Engineer: The target is a Roadblock/LAMTOR2 domain-containing protein from Methanosarcinales, possibly just one domain of it, and the design is an 89-residue minibinder.

Target sequence: MTTMNALNQTLSDLHVRAAIEASAIVSRNGVLITANAPKDASLFAAMAATMLGAAEITAEGLHRKVPDRMIVESRYGRLIVTGAGRKMLLATLINPNTNLGMVLVEIEKTTENIVNIVERIRKLN

Starting binder: MLEEILKILEEFEEYLEEIYEVAKEARETGKKDIELVFEGESGEYNVRASFVDENGEKLDFDPDLALRFAELLLEKLEEIREDWRKLNQ

This is the structural model for those sequences.
């Protein structure tokens, strides 16, 4: 299975286990790697990386504790951006009525899978 | 999904502007922490953001961190909008 197919499958599994509207795996510099979304996810990916990245940059610059997850809650939905190792982020969009706690459990499992997949690639190359 | 993301972004930017003003005032008055009112008088705020560390513990932002975060993020989100506009001309 190719790395891209494995990452796609990890998002598909997340959508089976949780009520997710859209998800994306994004590099920390804002490049969309893959997504499970009904339409173009490039803006979603750029926003997610920028949001968590800004928090990381400012916390590091001020010698504060660095966040690993950001949750933006709005009446239109909830955007969850979570670190997936040193190089990747997992961004998810859920409905405002979805149980956040249950989604966060599944997101954590998914980020662990992403890290494992990315580490296997580095071994082969 | 694009319309929803843009609406979330618009509301979040309004929230960041409020964070900027609250943090600025806190620095001027010497407060060491800021308190953001989420869910004030039922529905007064349309958006909120929360942060956690790698252990799942909630992080509070002091005024200096909040101000720098809001300032940086507002600038970078403007850059994203400009780039998005160019790609969709």
């Amino acid at each position: 299975m190719t790395t891209m197919n494995a990452l796609n499958q990890t998002l598909s599994d997340l959508h089976v286990r949780a009520a997710i509207e859209a998800s994306a795996i994004v590099s920390r510099n804002g490049v969309l790697i893959t997504a499970n979304a009904p339409k173009d996810a490039s803006l979603f990916a750029a926003m997610a990386a920028t949001m968590l990245g800004a928090a990381e940059i400012t916390a590091e610059g001020l010698h504060r504790k660095v966040p690993d997850r950001m949750i933006v809650e709005s009446r239109y939905g909830r955007l969850i951006v979570t670190g997936a190792g040193r190089k990747m982020l997992l961004a998810t969009l859920i409905n405002p009525n979805t149980n956040l706690g249950m989604v966060l459990v599944e997101i954590e499992k998914t980020t662990e899978n992403i890290v494992n997949i990315v580490e296997r690639i580095r071994k082969l190359n | 999904m694009l319309e929803e993301i843009l609406k979330i972004l618009e509301e979040f930017e309004e929230y960041l502007e409020e964070i900027y003003e609250v943090a600025k005032e806190a620095r001027e008055t010497g407060k060491k922490d800021i308190e953001l009112v989420f869910e004030g008088e039922s529905g007064e705020y349309n958006v909120r953001a929360s942060f956690v560390d790698e252990n799942g513990e909630k992080l509070d932002f002091d005024p200096d961190l909040a101000l720098r975060f809001a300032e940086l993020l507002l600038e970078k989100l403007e850059e994203i909008r400009e780039d998005w506009r160019k790609l969709n001309q």

What does the site look like?

Analyst: The target offers a largely nonpolar helical face from L43 to L62, a strand from D68 to S74, and loops carrying R64, K65, R75 and Y76. The binder lays two helices across this surface and pairs a strand with the target's. All structures and outcomes here are computed, with no experimental measurement behind them.

Engineer: The first trial is R48K's charge-keeping change on the binder's strand, paired with a swap in its second helix: R48->K + F69->K.

Analyst: It ranks far worse, with no reliable pose. Binder R48 forms a salt bridge with target E73, which lysine could in principle keep. F69 lies against the target's A54, A55 and M70, where burying a charge is probably costly, though the two swaps aren't separated.

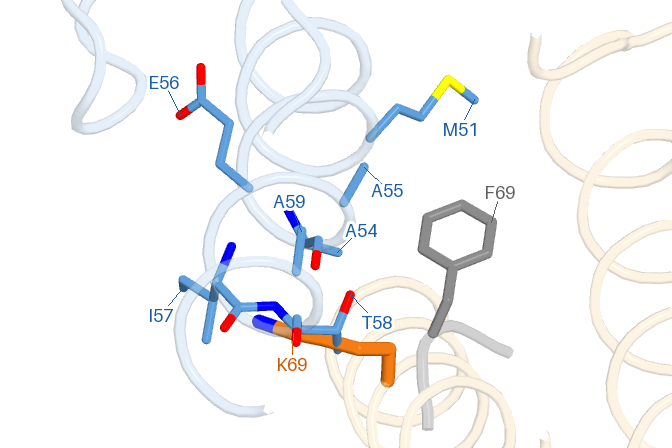
F69->K near target M51, A54, A55 and T58, with the old side chain gray, the new one orange and target residues blue. These views use one predicted model apiece and draw its polar contacts as dashes; only those that persist from model to model count as bonds in the text.

Engineer: What about L9->R + L65->Q?

Analyst: Predicted binding is sharply reduced, and the binder's placement becomes uncertain. Its L9 rests on target M47, and its L65 on T58, A59, L62 and R64. Polar replacements plausibly cover those surfaces poorly.

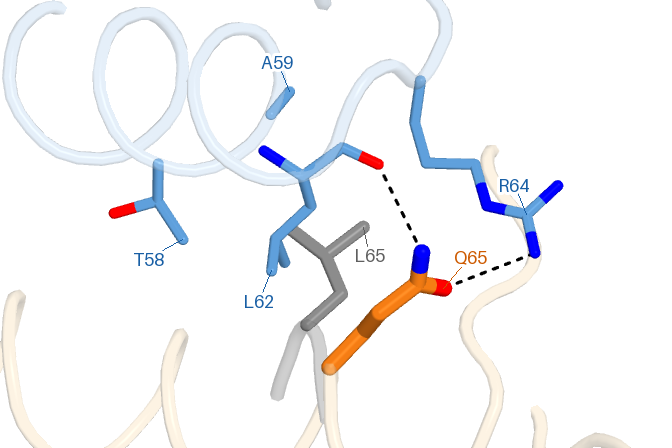
L65->Q beside target T58, A59, L62 and R64.

Engineer: And L73->I + L77->Q, both in the second helix?

Analyst: That ranks worse, again without a dependable pose. Binder L73 fits against target T50, M51 and A54, while L77 only grazes T50. Isoleucine branches closer to the backbone and may fit less well, but the glutamine could also be responsible.

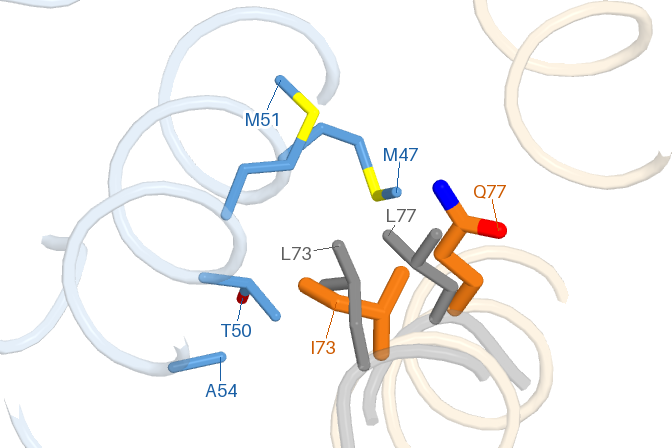
L73->I + L77->Q with target M47, T50, M51 and A54.

Engineer: How does F12->I + L65->S + F69->I fare?

Analyst: The modelled interface deteriorates badly, and no clear pose emerges. Binder F12 covers target M51, M70 and V72, while L65 and F69 lie along the target's helix. Shrinking all three likely removes too much nonpolar packing.

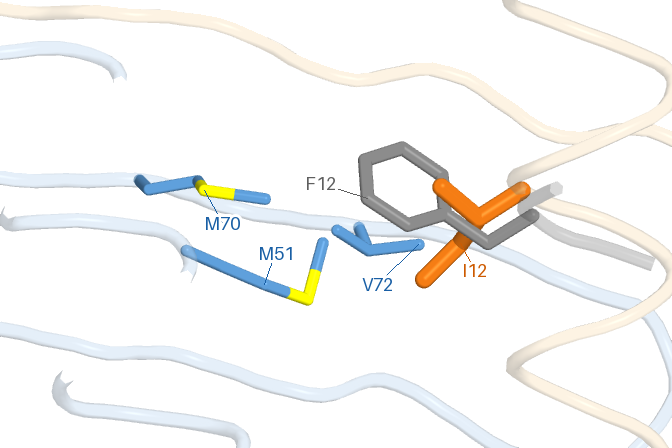
F12->I near target M51, M70 and V72.

Engineer: Suppose the swaps are F12->I + L36->V.

Analyst: The pair is computed to be unfavorable. Binder I12 keeps target M51 and V72 but loses M70, and position 36 has no lasting target contact either way. Elsewhere, binder F69 gains T58 and M1 loses A37. Isoleucine's shape may be the problem, although an indirect effect of V36 is possible.

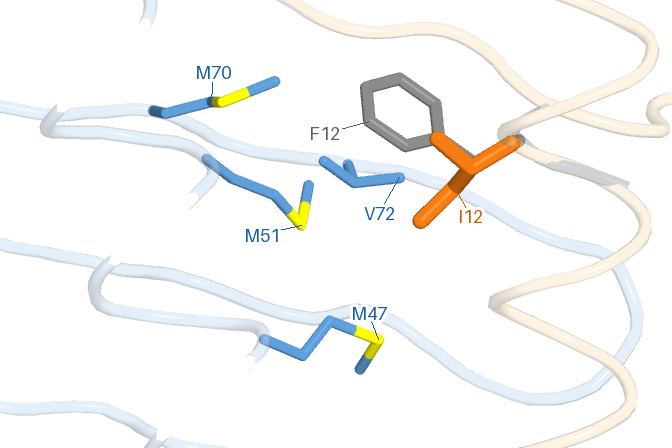
F12->I among target M47, M51, M70 and V72.

Engineer: What happens with D62->F + D64->F?

Analyst: It ranks far worse, leaving the pose unresolved. Binder D62 makes a salt bridge with target R64, and D64 just brushes L62 and R64. Phenylalanines cannot supply that charge pairing, and their bulk may crowd this edge.

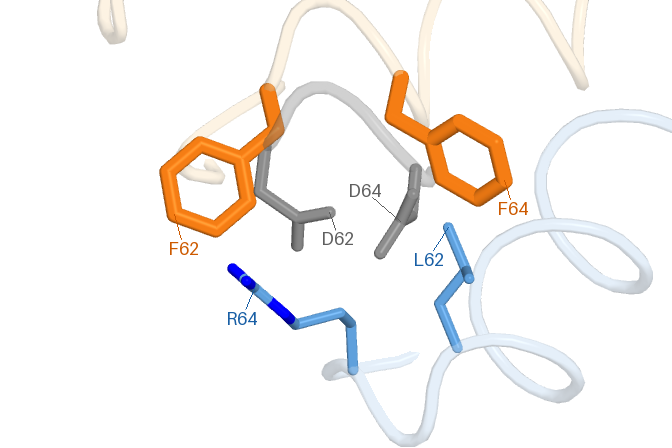
D62->F + D64->F beside target L62 and R64.

Engineer: Next is F12->L + Y45->F.

Analyst: Predicted binding is greatly improved, and this becomes the parent sequence. Binder L12 touches target M51 and V72, position 45 stays without a steady contact, and binder E54 now reaches D68. Isoleucine at 12 has the same partners, so contacts alone don't explain the gain. Leucine may sit better in the helix, or F45 may help the binder's own packing.

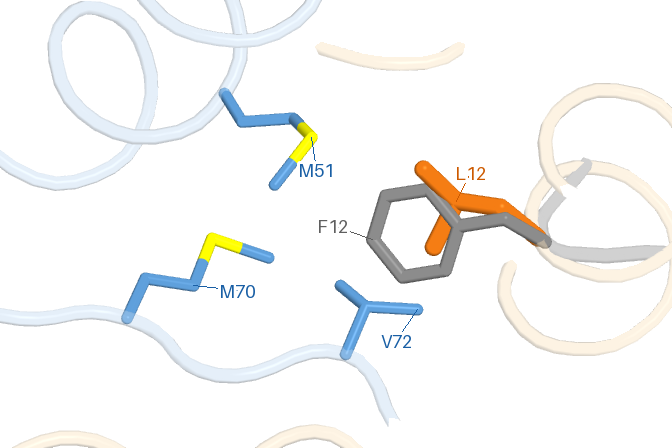
F12->L with target M51, M70 and V72.

Engineer: On that parent, what does K7->E + E44->F do?

Analyst: The modelled interface deteriorates substantially. Binder position 7 still leans on target Y76, but the backbone hydrogen bond between E44 and target R75 disappears, as does the E54 contact with D68. Either the charge reversal or a disturbed loop could be the cause.

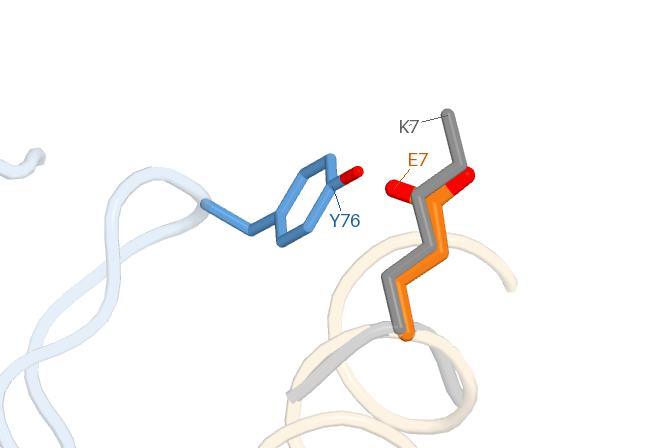
K7->E next to target Y76.

Engineer: And K7->E + F51->Y + W84->Y?

Analyst: This ranks far worse too. Binder F51 sits against target A55, P67 and M70, whereas tyrosine keeps only P67, perhaps because its hydroxyl suits that nonpolar spot poorly. Y84 hardly reaches target L43, which tryptophan covers. With K7->E also present, the blame can't be assigned.

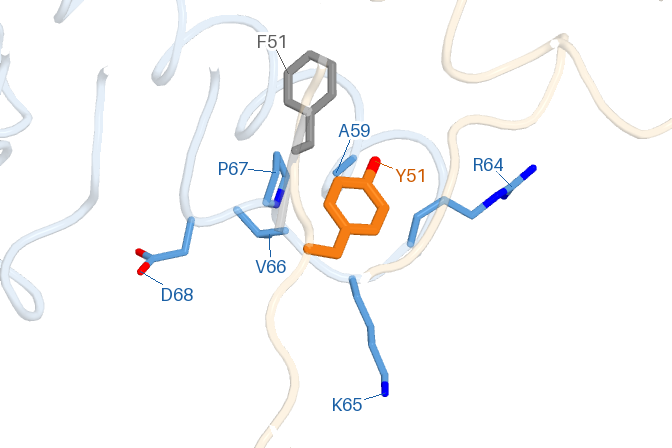
F51->Y near target A59, V66 and P67, with the old binder laid onto the new pose.

Engineer: How about L2->D + V47->I + A49->L?

Analyst: The modelled interface improves, and all three carry forward into the parent sequence. Binder A49 scarcely meets the target's strand, while L49 reaches M70 and V72. Position 47 shifts from target S74 to V72, D2 settles against L43, and binder M1 gains A41. Fuller nonpolar coverage of the strand is a reasonable explanation, though no swap is isolated.

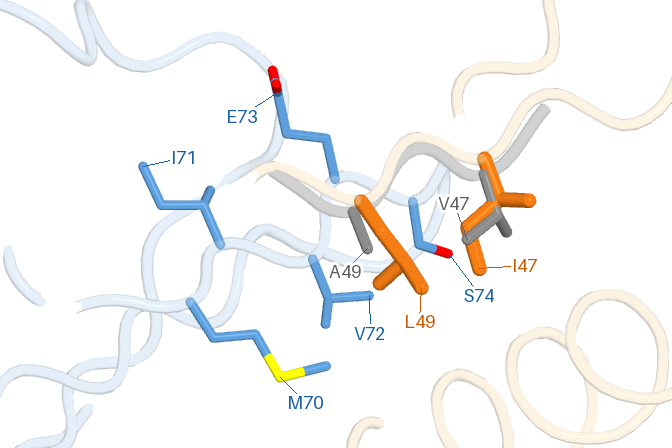
V47->I + A49->L along target M70 to S74.

Engineer: What comes of E4->K + L59->Q?

Analyst: Predicted binding is reduced. Binder K4 replaces a like-charge approach to target E21 with a salt bridge and also touches Y76. Q59 hydrogen-bonds to the backbone of target K65 and keeps P67, but loses leucine's packing against K65. Binder D53 gains a salt bridge to K65 while E54 loses D68. The new polar contacts apparently don't cover the losses.

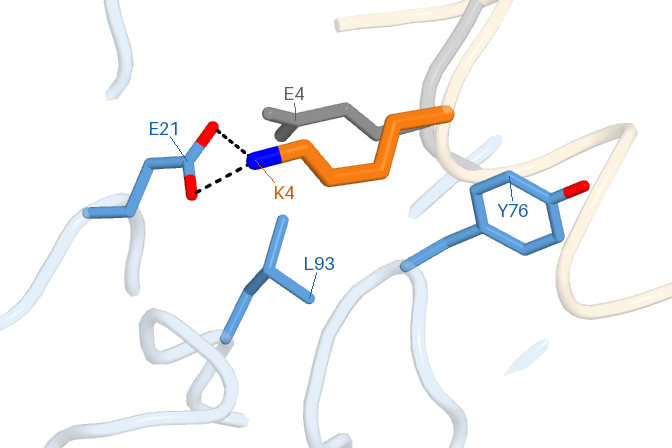
E4->K near target E21, Y76 and L93.

Engineer: And D33->E + L59->Q?

Analyst: That also ranks worse. Binder position 33 has no steady target contact. Q59 makes the same hydrogen bond and touches both K65 and P67, but binder D2, I8 and E54 lose target L43, M47 and D68, respectively. Those scattered losses may outweigh the bond.

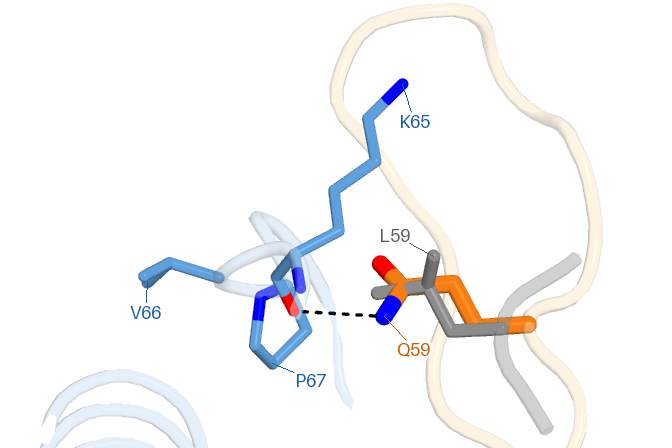
L59->Q beside target K65, V66 and P67.

Engineer: What if it's E4->K + L36->F + L59->Q?

Analyst: Predicted binding is essentially unchanged, so the parent sequence stays. The salt bridge to target E21 and the hydrogen bond to K65 both return, this time with no losses elsewhere. L36->F is the only difference from E4->K + L59->Q, so it seems to offset that pair's cost, presumably indirectly, since it has no stable target contact.

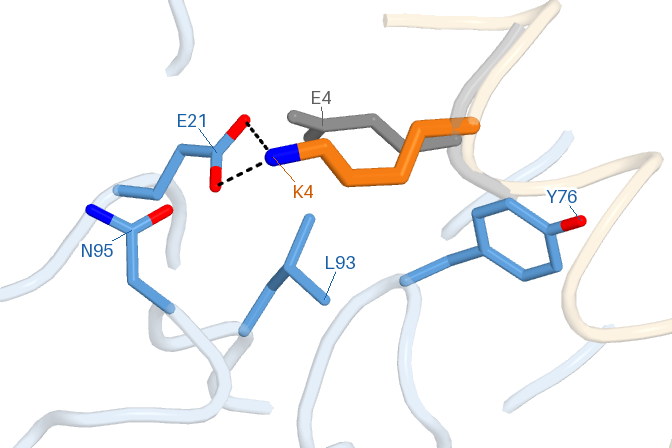
E4->K with target E21, Y76, L93 and N95.

Engineer: How does L12->Q + F69->L do?

Analyst: It is computed to be strongly unfavorable, with no trustworthy pose. Glutamine puts a polar group where binder L12 meets target M51. Leucine at 69 stays nonpolar but may not span A54, A55 and M70 as the ring does.

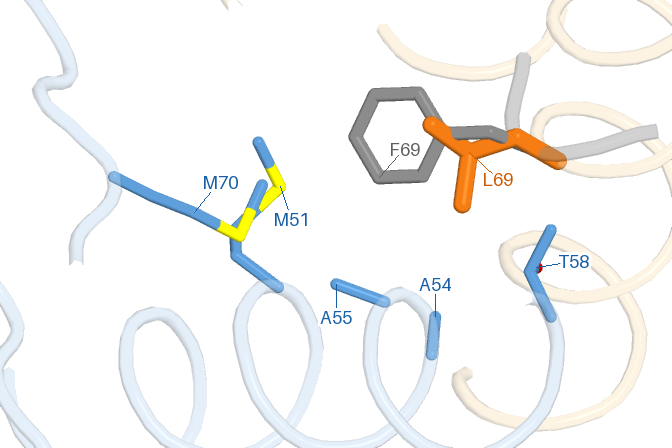
F69->L among target M51, A54, A55, T58 and M70.

Engineer: Consider E35->N + L59->Q.

Analyst: Predicted binding is heavily reduced. Binder Q59 again bonds to the backbone of target K65, while D2, I8 and L65 lose target L43, M47 and R64. Position 35 has no steady contact, so the size of the drop is hard to explain from the swapped residues.

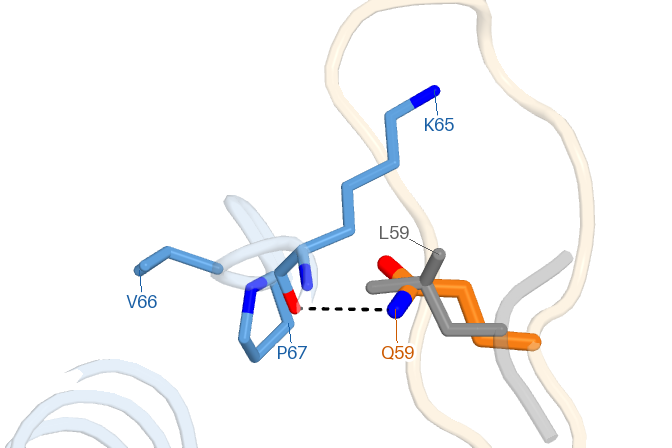
L59->Q near target K65, V66 and P67.

Engineer: And Y20->R + L59->Q?

Analyst: The modelled interface deteriorates. Neither residue at binder position 20 holds a target contact. Q59 again trades packing on target K65 for a hydrogen bond, and contacts with D68 and R64 are lost. Glutamine at 59 never appears alone, but no variant carrying it outranks the parent sequence.

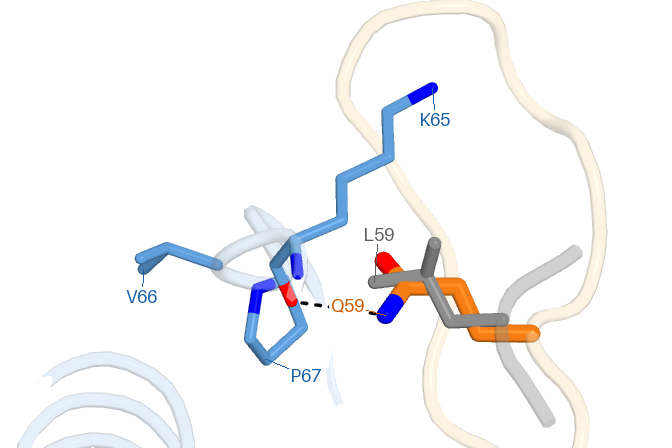
L59->Q against target K65, V66 and P67.

Engineer: What does S50->F + E54->Y give?

Analyst: It ranks about level and isn't kept. Binder F50 retains the backbone hydrogen bond to target I71 and adds contact with I71 and E73, while Y54 touches D68 as glutamate does. These positions seem to tolerate rings without profiting from them.

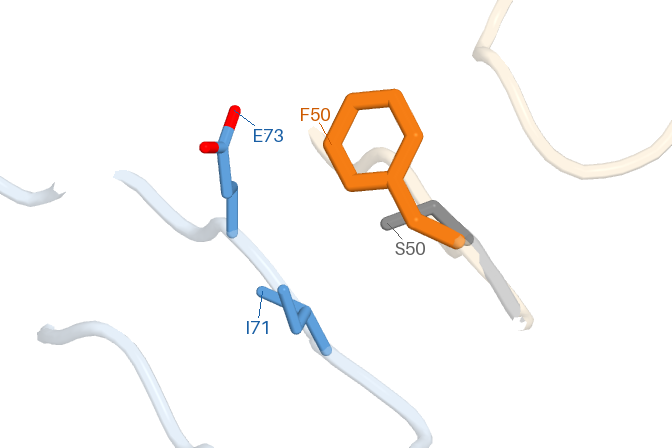
S50->F beside target I71 and E73.

Engineer: And L12->V + S50->K + D62->A?

Analyst: The combination ranks far worse. Binder K50 keeps the strand pairing and adds a salt bridge to target E73, but A62 gives up the one to R64. V12 still touches target M51, while binder F69 loses M70 and gains T58. The lost charge pair and a smaller residue at 12 are both plausible causes.

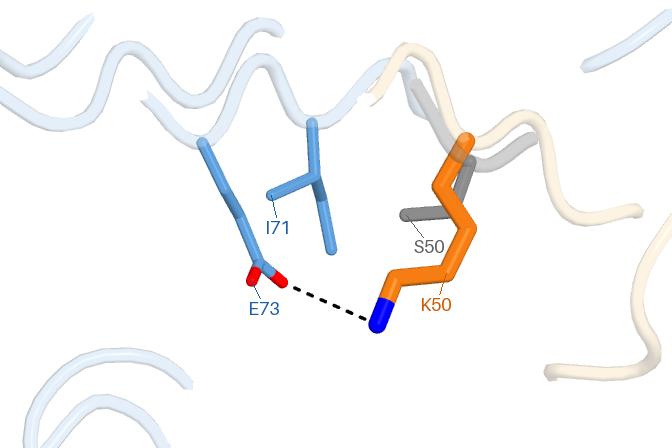
S50->K with target I71 and E73.

Engineer: Which design comes out best overall?

Analyst: The one combining L2->D + F12->L + Y45->F + V47->I + A49->L. It ranks far better than the start, and its interface is predicted with confidence.

Final binder: MDEEILKILEELEEYLEEIYEVAKEARETGKKDIELVFEGESGEFNIRLSFVDENGEKLDFDPDLALRFAELLLEKLEEIREDWRKLNQ

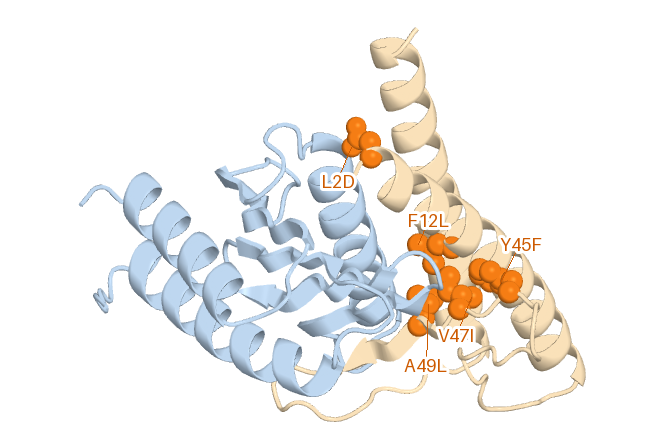
The final complex, with the target pale blue, the binder pale orange and side chains that differ from the start as orange spheres.

Engineer: So what does this target want from a binder?

Analyst: The predictions favor a nonpolar center beside a paired strand. Binder L12, F51, L65, F69 and L73 cover the target's helix and M70, with I47 and L49 against V72 and I5, L9 and W84 toward L43 and M47. Binder R48, S50 and V52 pair through their backbones with the target's strand. Around the edge, the best design keeps E11, R48 and D62 opposite target R75, E73 and R64, along with K7 on Y76 and L59 on P67.

Since the swaps come in groups, single-position preferences are inferences. Still, the predictions favor leucine at 12 and phenylalanine at 51 and 69, and disfavor variants that put polar or beta-branched side chains at 12, 65, 69 or 73, or remove the charge at 62. An extra salt bridge or hydrogen bond at the edge is not enough to improve predicted binding in these trials.